# Editing a minibinder against a PAS domain-containing protein from Bacilli

The binder covers a surface made largely of loops on its target, a PAS domain-containing protein from Bacilli. One loop runs from a pair of glutamates into a stretch containing proline and leucine. Beside it lies a patch of proline and aromatic rings, bordered by more charged residues.

Target sequence: MNEKERYQMLCLVEQSYKHWTEEQLPTPLLEKKDRLRWLDEQSPYGLLVQNTNAEPFFIYANKQAQNIFGYNLEEFLSIPSRKSAPPQKQKDRNLMLENVAMNGISTNYYGTRIDKQGKLFEIEKGIIWKLINESGALIGTAALIYISKV

Starting binder, 79 residues: MKELRKKFNLLMEVMVYEWVAYIKKNPNLTKNQQAKVFRRAHEYLQKAFKESGGKLTAEDFKEIMKSLFESEEFKKLVQ

Computed backbone of the complex, before any changes:
């Protein structure tokens, strides 16, 4: 996934977030290209996107999400998104995704996730929203995540 | 509604700017500690904006954020 494709995805992430929340993503005051680079490389929160497949795959992860889960971008793009949660938490994850499908956004999400090494960790104050393009078509689902210290 | 949203976004930019300054002054913080400070500051902004009825100014909020990052609550986040 090249820089142009990552920045096009992040534009959609920002626009959809503003659509559902009426807020901007928390970023420094930066011109568009520098803001997208900051979201991609420097933000303190993880950003993830999954596609609309019957079995969704990740199609974007910023650097912080890569650090949180221990996957690089190429590895992230090769796994089903369900693999980010342990088997015993799949029902909880599915209920969250159904809520997002109905309402467009879910805020204040807490959930257990699993990294590349199989280590469990908690996310706290997760925000999950539909990605829609300018025509209103569903492109995927985005997540903004923080690690919770246990 | 539109006016309150613009004001909240301005305060959000102030919060992120002050956080960036804070982590530069504290280079020993881990990325997890930096993220915890950011999350707590974001929560503070949401509460303070709501409680002020949207009357919180950017200048007052800037001074509040500087003080907040040095508070005992925030020091505990990085200990």
């Amino acid at each position: 996934m090249n820089e142009k494709e990552r920045y096009q995805m992040l534009c959609l992430v920002e626009q959809s977030y503003k659509h559902w929340t009426e807020e901007q993503l928390p970023t420094p005051l930066l011109e568009k290209k520098d803001r997208l680079r900051w979201l991609d490389e420097q933000s303190p929160y993880g950003l993830l996107v999954q596609n609309t497949n019957a079995e969704p795959f990740f199609i974007y992860a910023n650097k912080q999400a890569q650090n949180i889960f221990g996957y690089n971008l190429e590895e992230f793009l090769s796994i089903p998104s369900r693999k980010s949660a342990p088997p015993q938490k799949q029902k909880d994850r599915n209920l969250m995704l159904e809520n997002v499908a109905m309402n467009g956004i879910s805020t204040n999400y807490y959930g257990t996730r699993i990294d590349k090494q199989g280590k469990l960790f908690e996310i706290e104050k997760g925000i999950i929203w539909k990605l829609i393009n300018e025509s209103g078509a569903l492109i995927g689902t985005a997540a903004l995540i923080y690690i919770s210290k246990v | 509604m539109k006016e309150l949203r613009k004001k909240f976004n301005l305060l959000m930019e102030v919060m992120v700017y002050e956080w960036v300054a804070y982590i530069k002054k504290n280079p020993n913080l881990t990325k997890n500690q930096q993220a915890k400070v950011f999350r707590r500051a974001h929560e503070y902004l949401q509460k303070a904006f709501k409680e002020s009825g949207g009357k919180l100014t950017a200048e007052d909020f800037k001074e509040i954020m500087k003080s907040l990052f040095e508070s005992e609550e925030f020091k505990k986040l990085v200990q």

The binder's first helix follows the target loop from Glu22 to Leu29, while its second helix faces target Pro44, Tyr45, Glu124 and Tyr146. Every structure and binding outcome here comes from computation rather than experiment. Each round edits the baseline, meaning the best design so far.

## Round 1: p.Arg5Glu + p.Met12Ser

Here the pair lowers predicted binding, and the baseline stays. Binder Arg5 originally lies against target Glu22, and binder Met12 against target Pro26, but the variant cannot be placed reliably. Glutamate may be repelled by the acidic loop, and serine may cover too little of the proline. The two effects cannot be separated.

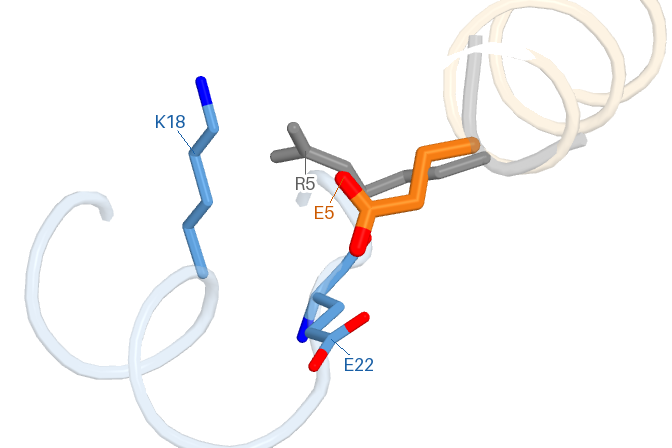
The p.Arg5Glu edit is overlaid on the earlier pose, with the old side chain gray, the new one orange, and target Lys18 and Glu22 blue. Dashes in these pictures mark polar contacts in a single prediction; the text follows the consensus of the predictions, so the two can differ.

## Round 2: p.Val16Leu + p.Phe38Trp

Judged against the baseline, this variant's modelled hold on the target is looser. Binder Val16 nestles among target Pro26, Thr27, Pro28 and Trp38, while binder Phe38 meets target Pro26, Pro44, Tyr45 and Tyr146. With both enlarged, no dependable arrangement emerges, which suggests crowding at one site or both.

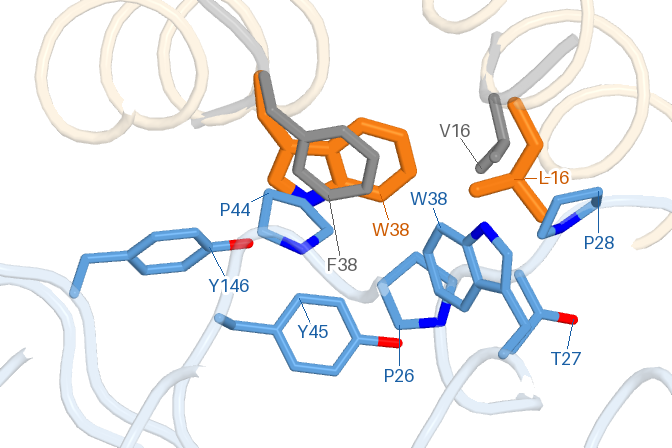
Edits p.Val16Leu + p.Phe38Trp are overlaid on the earlier pose near target Pro26, Pro28, Trp38, Pro44 and Tyr146.

## Round 3: p.Met12Gln

Adding p.Met12Gln is predicted to make binding much tighter. On the first helix, glutamine keeps methionine's contact with target Pro26 and adds a hydrogen bond to the backbone of target Gln24. Binder Arg5 also gains a salt bridge to target Glu23. Loops often leave backbone groups available for bonding, which probably rewards an amide of about methionine's length. This variant becomes the baseline.

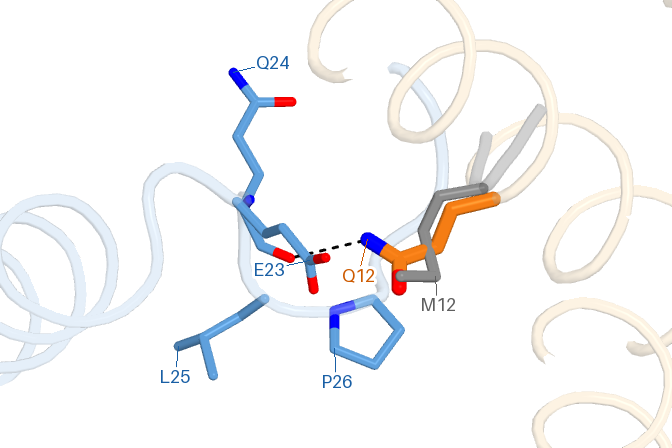
The p.Met12Gln edit appears beside target Glu23, Gln24, Leu25 and Pro26.

## Round 4: p.Arg39Glu

The edit under evaluation is p.Arg39Glu, and the result is a far looser predicted binder than the baseline. Arg39, on the binder's second helix, forms a salt bridge with target Glu124 and leans on target Tyr146. Reversing its charge plausibly turns attraction into repulsion, and the variant finds no convincing position.

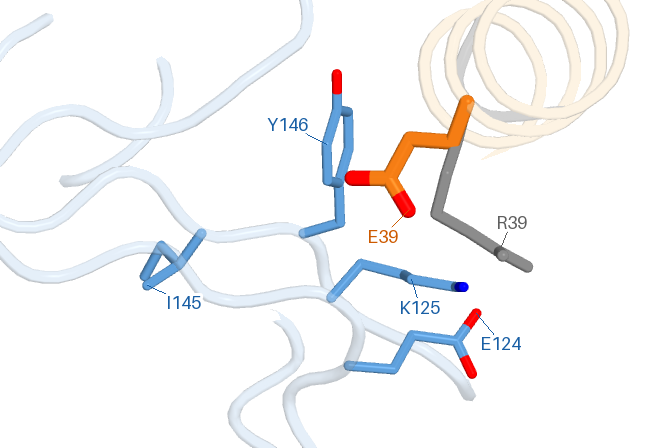
The p.Arg39Glu edit is overlaid on the earlier pose near target Glu124, Lys125 and Tyr146.

## Round 5: p.Arg5Lys + p.Gln46Arg

Here the two edits raise computed binding. Binder Arg5 forms salt bridges with target Glu22 and Glu23; lysine touches both but bridges only to Glu23. On the second helix, binder Gln46 has no lasting partner, whereas arginine also pairs with target Glu23. Binder Glu43 loses its contact with target Lys125. Extra positive charge beside the acidic loop is a likely benefit, although neither edit is tested alone. Both carry forward.

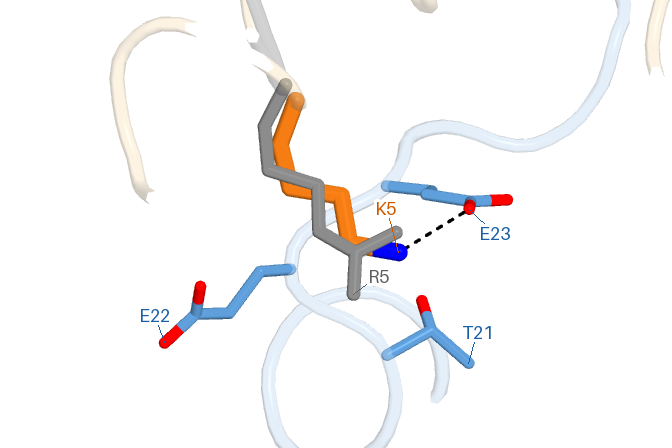
The p.Arg5Lys edit appears with target Thr21, Glu22 and Glu23.

## Round 6: p.Arg39His

Compared with the baseline, the p.Arg39His variant's predicted hold is neither firmer nor looser. Histidine gives up the salt bridge to target Glu124, stays against target Tyr146 and picks up target Lys125. The bridge therefore seems replaceable, perhaps because the new contact compensates. The baseline keeps arginine.

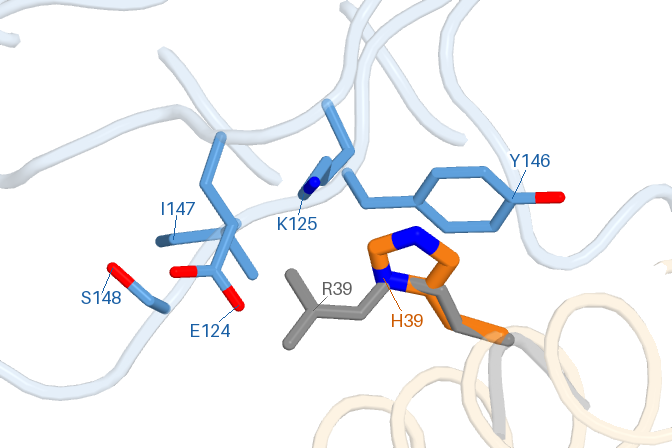
The p.Arg39His edit appears with target Glu124, Lys125 and Tyr146.

## Round 7: p.Phe8Tyr + p.Asn9Gln

Adding these first-helix edits is expected to make binding much weaker. Binder Phe8 rests against target Glu23, which tyrosine only grazes. Binder Asn9 touches target Glu23 and hydrogen-bonds to the backbone of target Gln24; glutamine merely touches Gln24. Binder Lys5 also switches its salt bridge from target Glu23 to Glu22. The longer amide may be misaligned for the backbone bond, though tyrosine could share the blame.

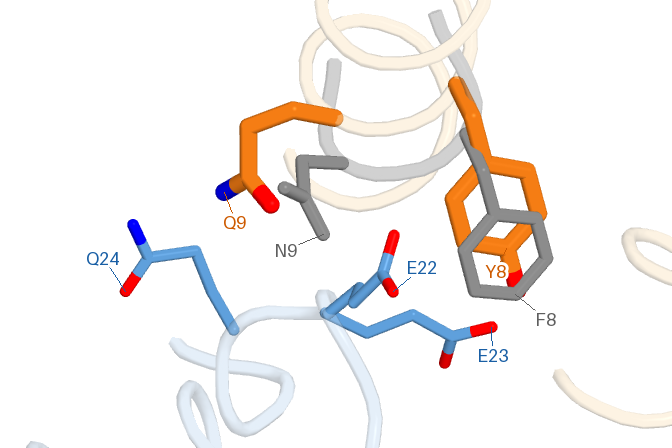
Edits p.Phe8Tyr + p.Asn9Gln appear beside target Glu22, Glu23 and Gln24.

## Round 8: p.Phe38Lys

This round tests p.Phe38Lys, which yields a far looser binder in the model. The phenylalanine on the second helix sits among the rings of target Pro26, Pro44, Tyr45 and Tyr146. The lysine variant has no trustworthy placement, possibly because burying a charge in this largely nonpolar patch is costly.

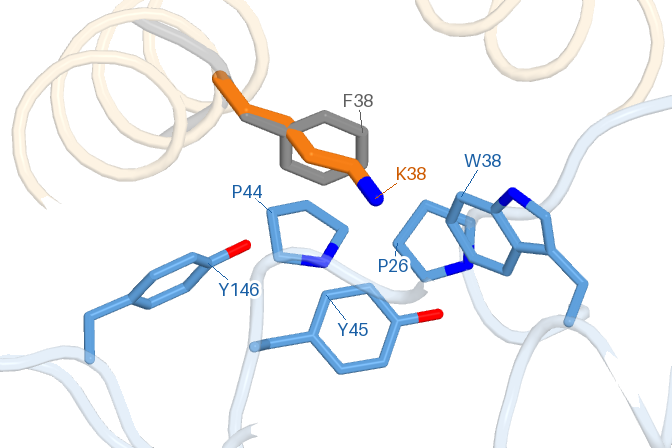
The p.Phe38Lys edit is overlaid on the earlier pose among target Pro26, Trp38, Pro44, Tyr45 and Tyr146.

## Round 9: p.Phe8Arg + p.Glu13Trp

Here the combination lowers predicted binding. Binder Arg8 replaces phenylalanine's packing against target Glu23 with a salt bridge, and binder Trp13 touches target Leu29, as glutamate does. Binder Gln12 and Arg46 gain hydrogen bonds to the target's Leu25 backbone and Tyr17, respectively. However, binder Lys5 and Asn9 both lose target Glu23, with the lysine bridging to target Glu22 instead. Competition for one glutamate may contribute, but the contacts do not clearly explain the decline.

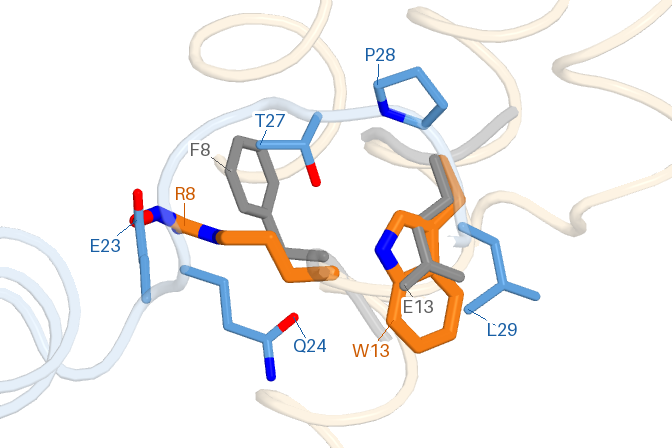
Edits p.Phe8Arg + p.Glu13Trp appear with target Glu23, Gln24, Pro28 and Leu29.

## Round 10: p.Phe38Ile

Judged against the baseline, the p.Phe38Ile variant's computed hold is far looser. Its position is too uncertain to show what replaces phenylalanine's contacts with the target's prolines and tyrosines. Hydrophobicity alone appears insufficient, since branched isoleucine lacks the ring's reach and flat face.

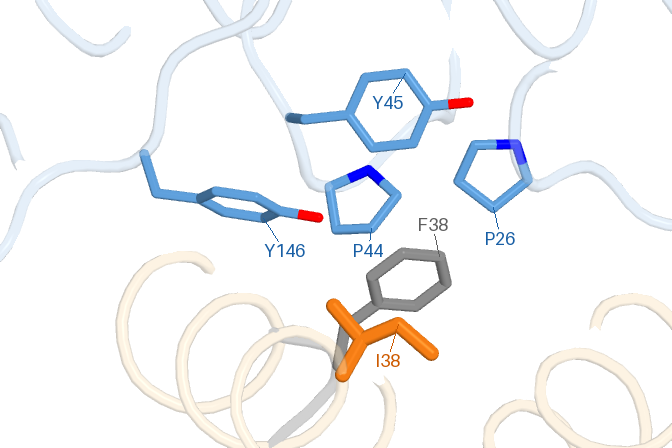
The p.Phe38Ile edit is overlaid on the earlier pose among target Pro26, Pro44, Tyr45 and Tyr146.

## Round 11: p.Ala35Met

Adding p.Ala35Met is predicted to make little difference to binding. Alanine on the second helix touches target Pro44, whereas methionine reaches target Gln64, Ile68, Tyr146 and Ile147 instead. The broader contact may be offset by losing the proline and immobilizing a flexible side chain. Alanine stays.

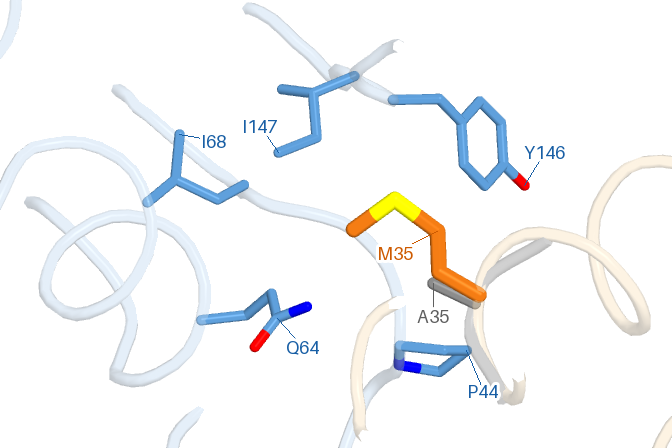
The p.Ala35Met edit appears with target Pro44, Gln64, Ile68, Tyr146 and Ile147.

## Round 12: p.Tyr17Asp + p.Phe61Val

With this pair under evaluation, the result is a tighter predicted binder than the baseline. Tyr17 on the binder's first helix has no consistent target contact, but aspartate meets target Pro28 and hydrogen-bonds to the backbone of target Leu29. Binder Glu13 also gains contact with target Pro28. Position 61, on the binder's third helix, has no regular partner on the target before or after. A carboxylate suits a backbone NH, making aspartate the likelier contributor, though no variant isolates it. Both edits join the baseline.

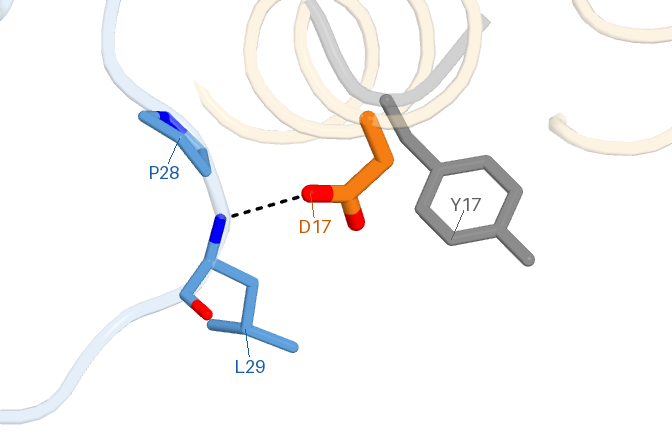
The p.Tyr17Asp edit appears beside target Pro28 and Leu29.

## Round 13: p.Phe38Asn

Here p.Phe38Asn sharply lowers modelled binding, and no reliable complex results. Asparagine's amide is flat, but it is also small and polar, so it probably cannot replace phenylalanine against the target's proline and tyrosine rings.

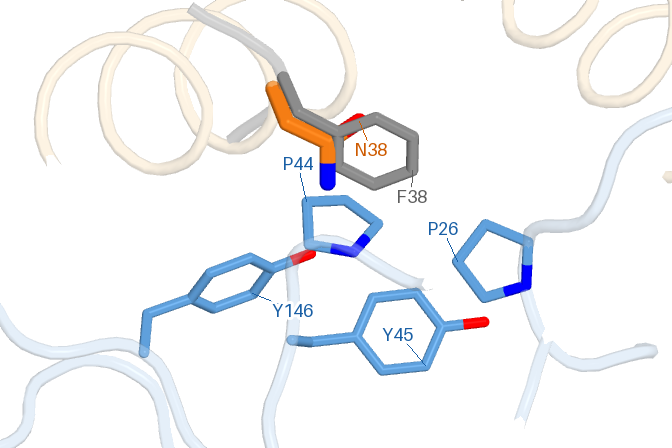
The p.Phe38Asn edit is overlaid on the earlier pose among target Pro26, Pro44, Tyr45 and Tyr146.

## Round 14: p.Arg39Ile

Set beside the baseline, the p.Arg39Ile variant's predicted hold is about equally firm. Isoleucine loses arginine's salt bridge but lies against target Glu124, Lys125 and Tyr146, while binder Glu43 comes near the like-charged target Glu124. As with histidine, packing seems able to stand in for the ion pair. The edit is not kept.

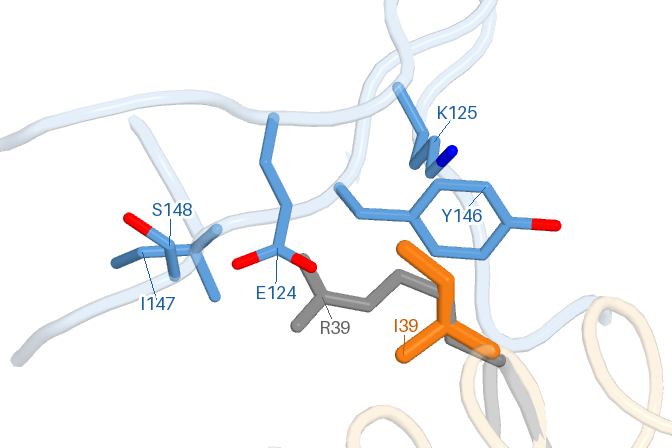
The p.Arg39Ile edit appears with target Glu124, Lys125 and Tyr146.

## Round 15: p.Lys31Tyr + p.Lys36Arg

Adding these second-helix edits is expected to leave binding much the same. Binder Lys31 only brushes target Gln42 and Gln64, and tyrosine settles against target Asn67 instead. Binder Lys36 has no persistent contact, whereas arginine meets target Lys149, a like charge. These peripheral changes may be minor or may cancel, and neither is kept.

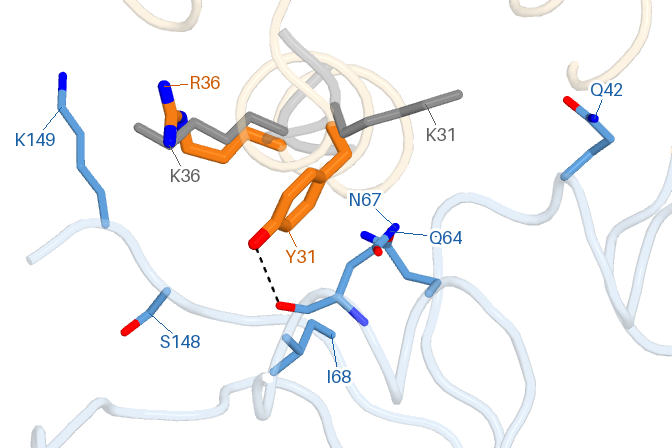
Edits p.Lys31Tyr + p.Lys36Arg appear with target Gln42, Gln64, Asn67 and Lys149.

## Round 16: p.Gln12Trp + p.Arg39Met

This round evaluates the two edits together, and the computed result is a far looser binder. Binder Trp12 keeps target Pro26 and reaches target Leu29, but its hydrogen bond goes to the target backbone at Thr27 rather than Gln24. Binder Met39 loses the bridge to target Glu124 and contacts target Pro26, Tyr45, Leu144 and Tyr146.

The whole binder shifts: its Lys31 gains target Gln42 and Pro44, its Asn32 gains target Tyr146, and its Lys5 and Phe8 lose target Glu23. Bulky tryptophan may displace the first helix, though methionine's share is unknown.

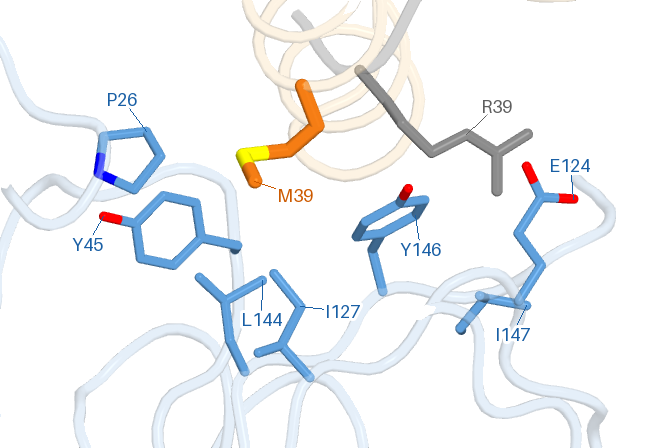
The p.Arg39Met edit appears with target Pro26, Tyr45, Glu124, Leu144 and Tyr146.

## Round 17: p.Lys2Arg + p.Phe38Val

Here the pair greatly lowers predicted binding, and the variant cannot be positioned with confidence. In the baseline, binder Lys2 on the first helix only skims target Glu22, while binder Phe38 occupies the proline and tyrosine patch. Losing that ring is the likelier cause, given the single edits at that position.

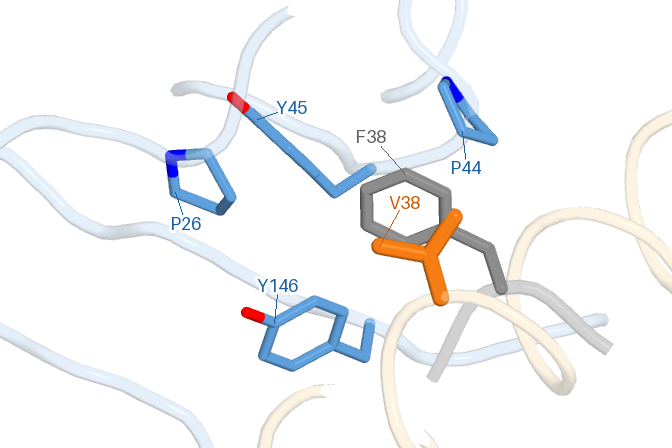
The p.Phe38Val edit appears with target Pro26, Pro44, Tyr45 and Tyr146.

## The resulting design and the target's preferences

The best design in the series is the baseline from round 12, carrying p.Arg5Lys + p.Met12Gln + p.Tyr17Asp + p.Gln46Arg + p.Phe61Val. It is predicted to bind far more tightly than the start, with a confidently modelled interface.

Final sequence: MKELKKKFNLLQEVMVDEWVAYIKKNPNLTKNQQAKVFRRAHEYLRKAFKESGGKLTAEDVKEIMKSLFESEEFKKLVQ

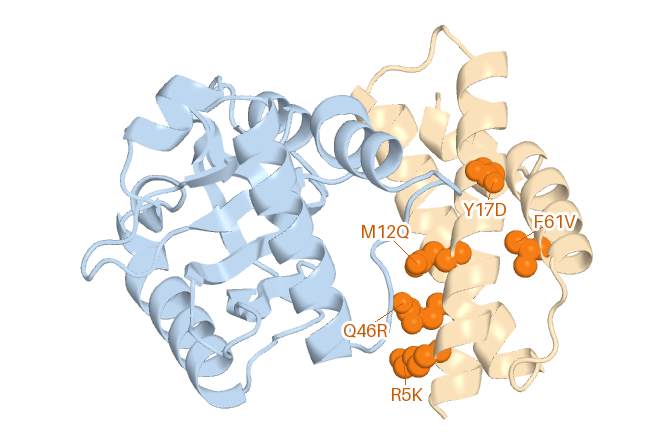
The whole complex shows the target in pale blue and the binder in pale orange, with side chains that differ from the start as orange spheres.

The predictions favor phenylalanine at binder position 38, against target Pro26, Pro44, Tyr45 and Tyr146. Every variant with a charged, polar or branched replacement fares far worse, and enlarging it together with binder Val16 is also unfavorable.

Along the first helix, they favor polar side chains sized to reach the target's loop backbone: binder Asn9 and Gln12 for target Gln24, and binder Asp17 for target Leu29. Of these, only Gln12 has its benefit isolated by a single edit.

Around target Glu23, they favor positive charges at binder positions 5 and 46, with binder Phe8 alongside. Binder position 39 accepts arginine, histidine or isoleucine, and positions 31, 35 and 36 tolerate the edits tried without benefit. The predictions argue against placing acidic side chains opposite target Glu22 or Glu124, and against gaining new contacts at the expense of those with target Glu23 and Gln24.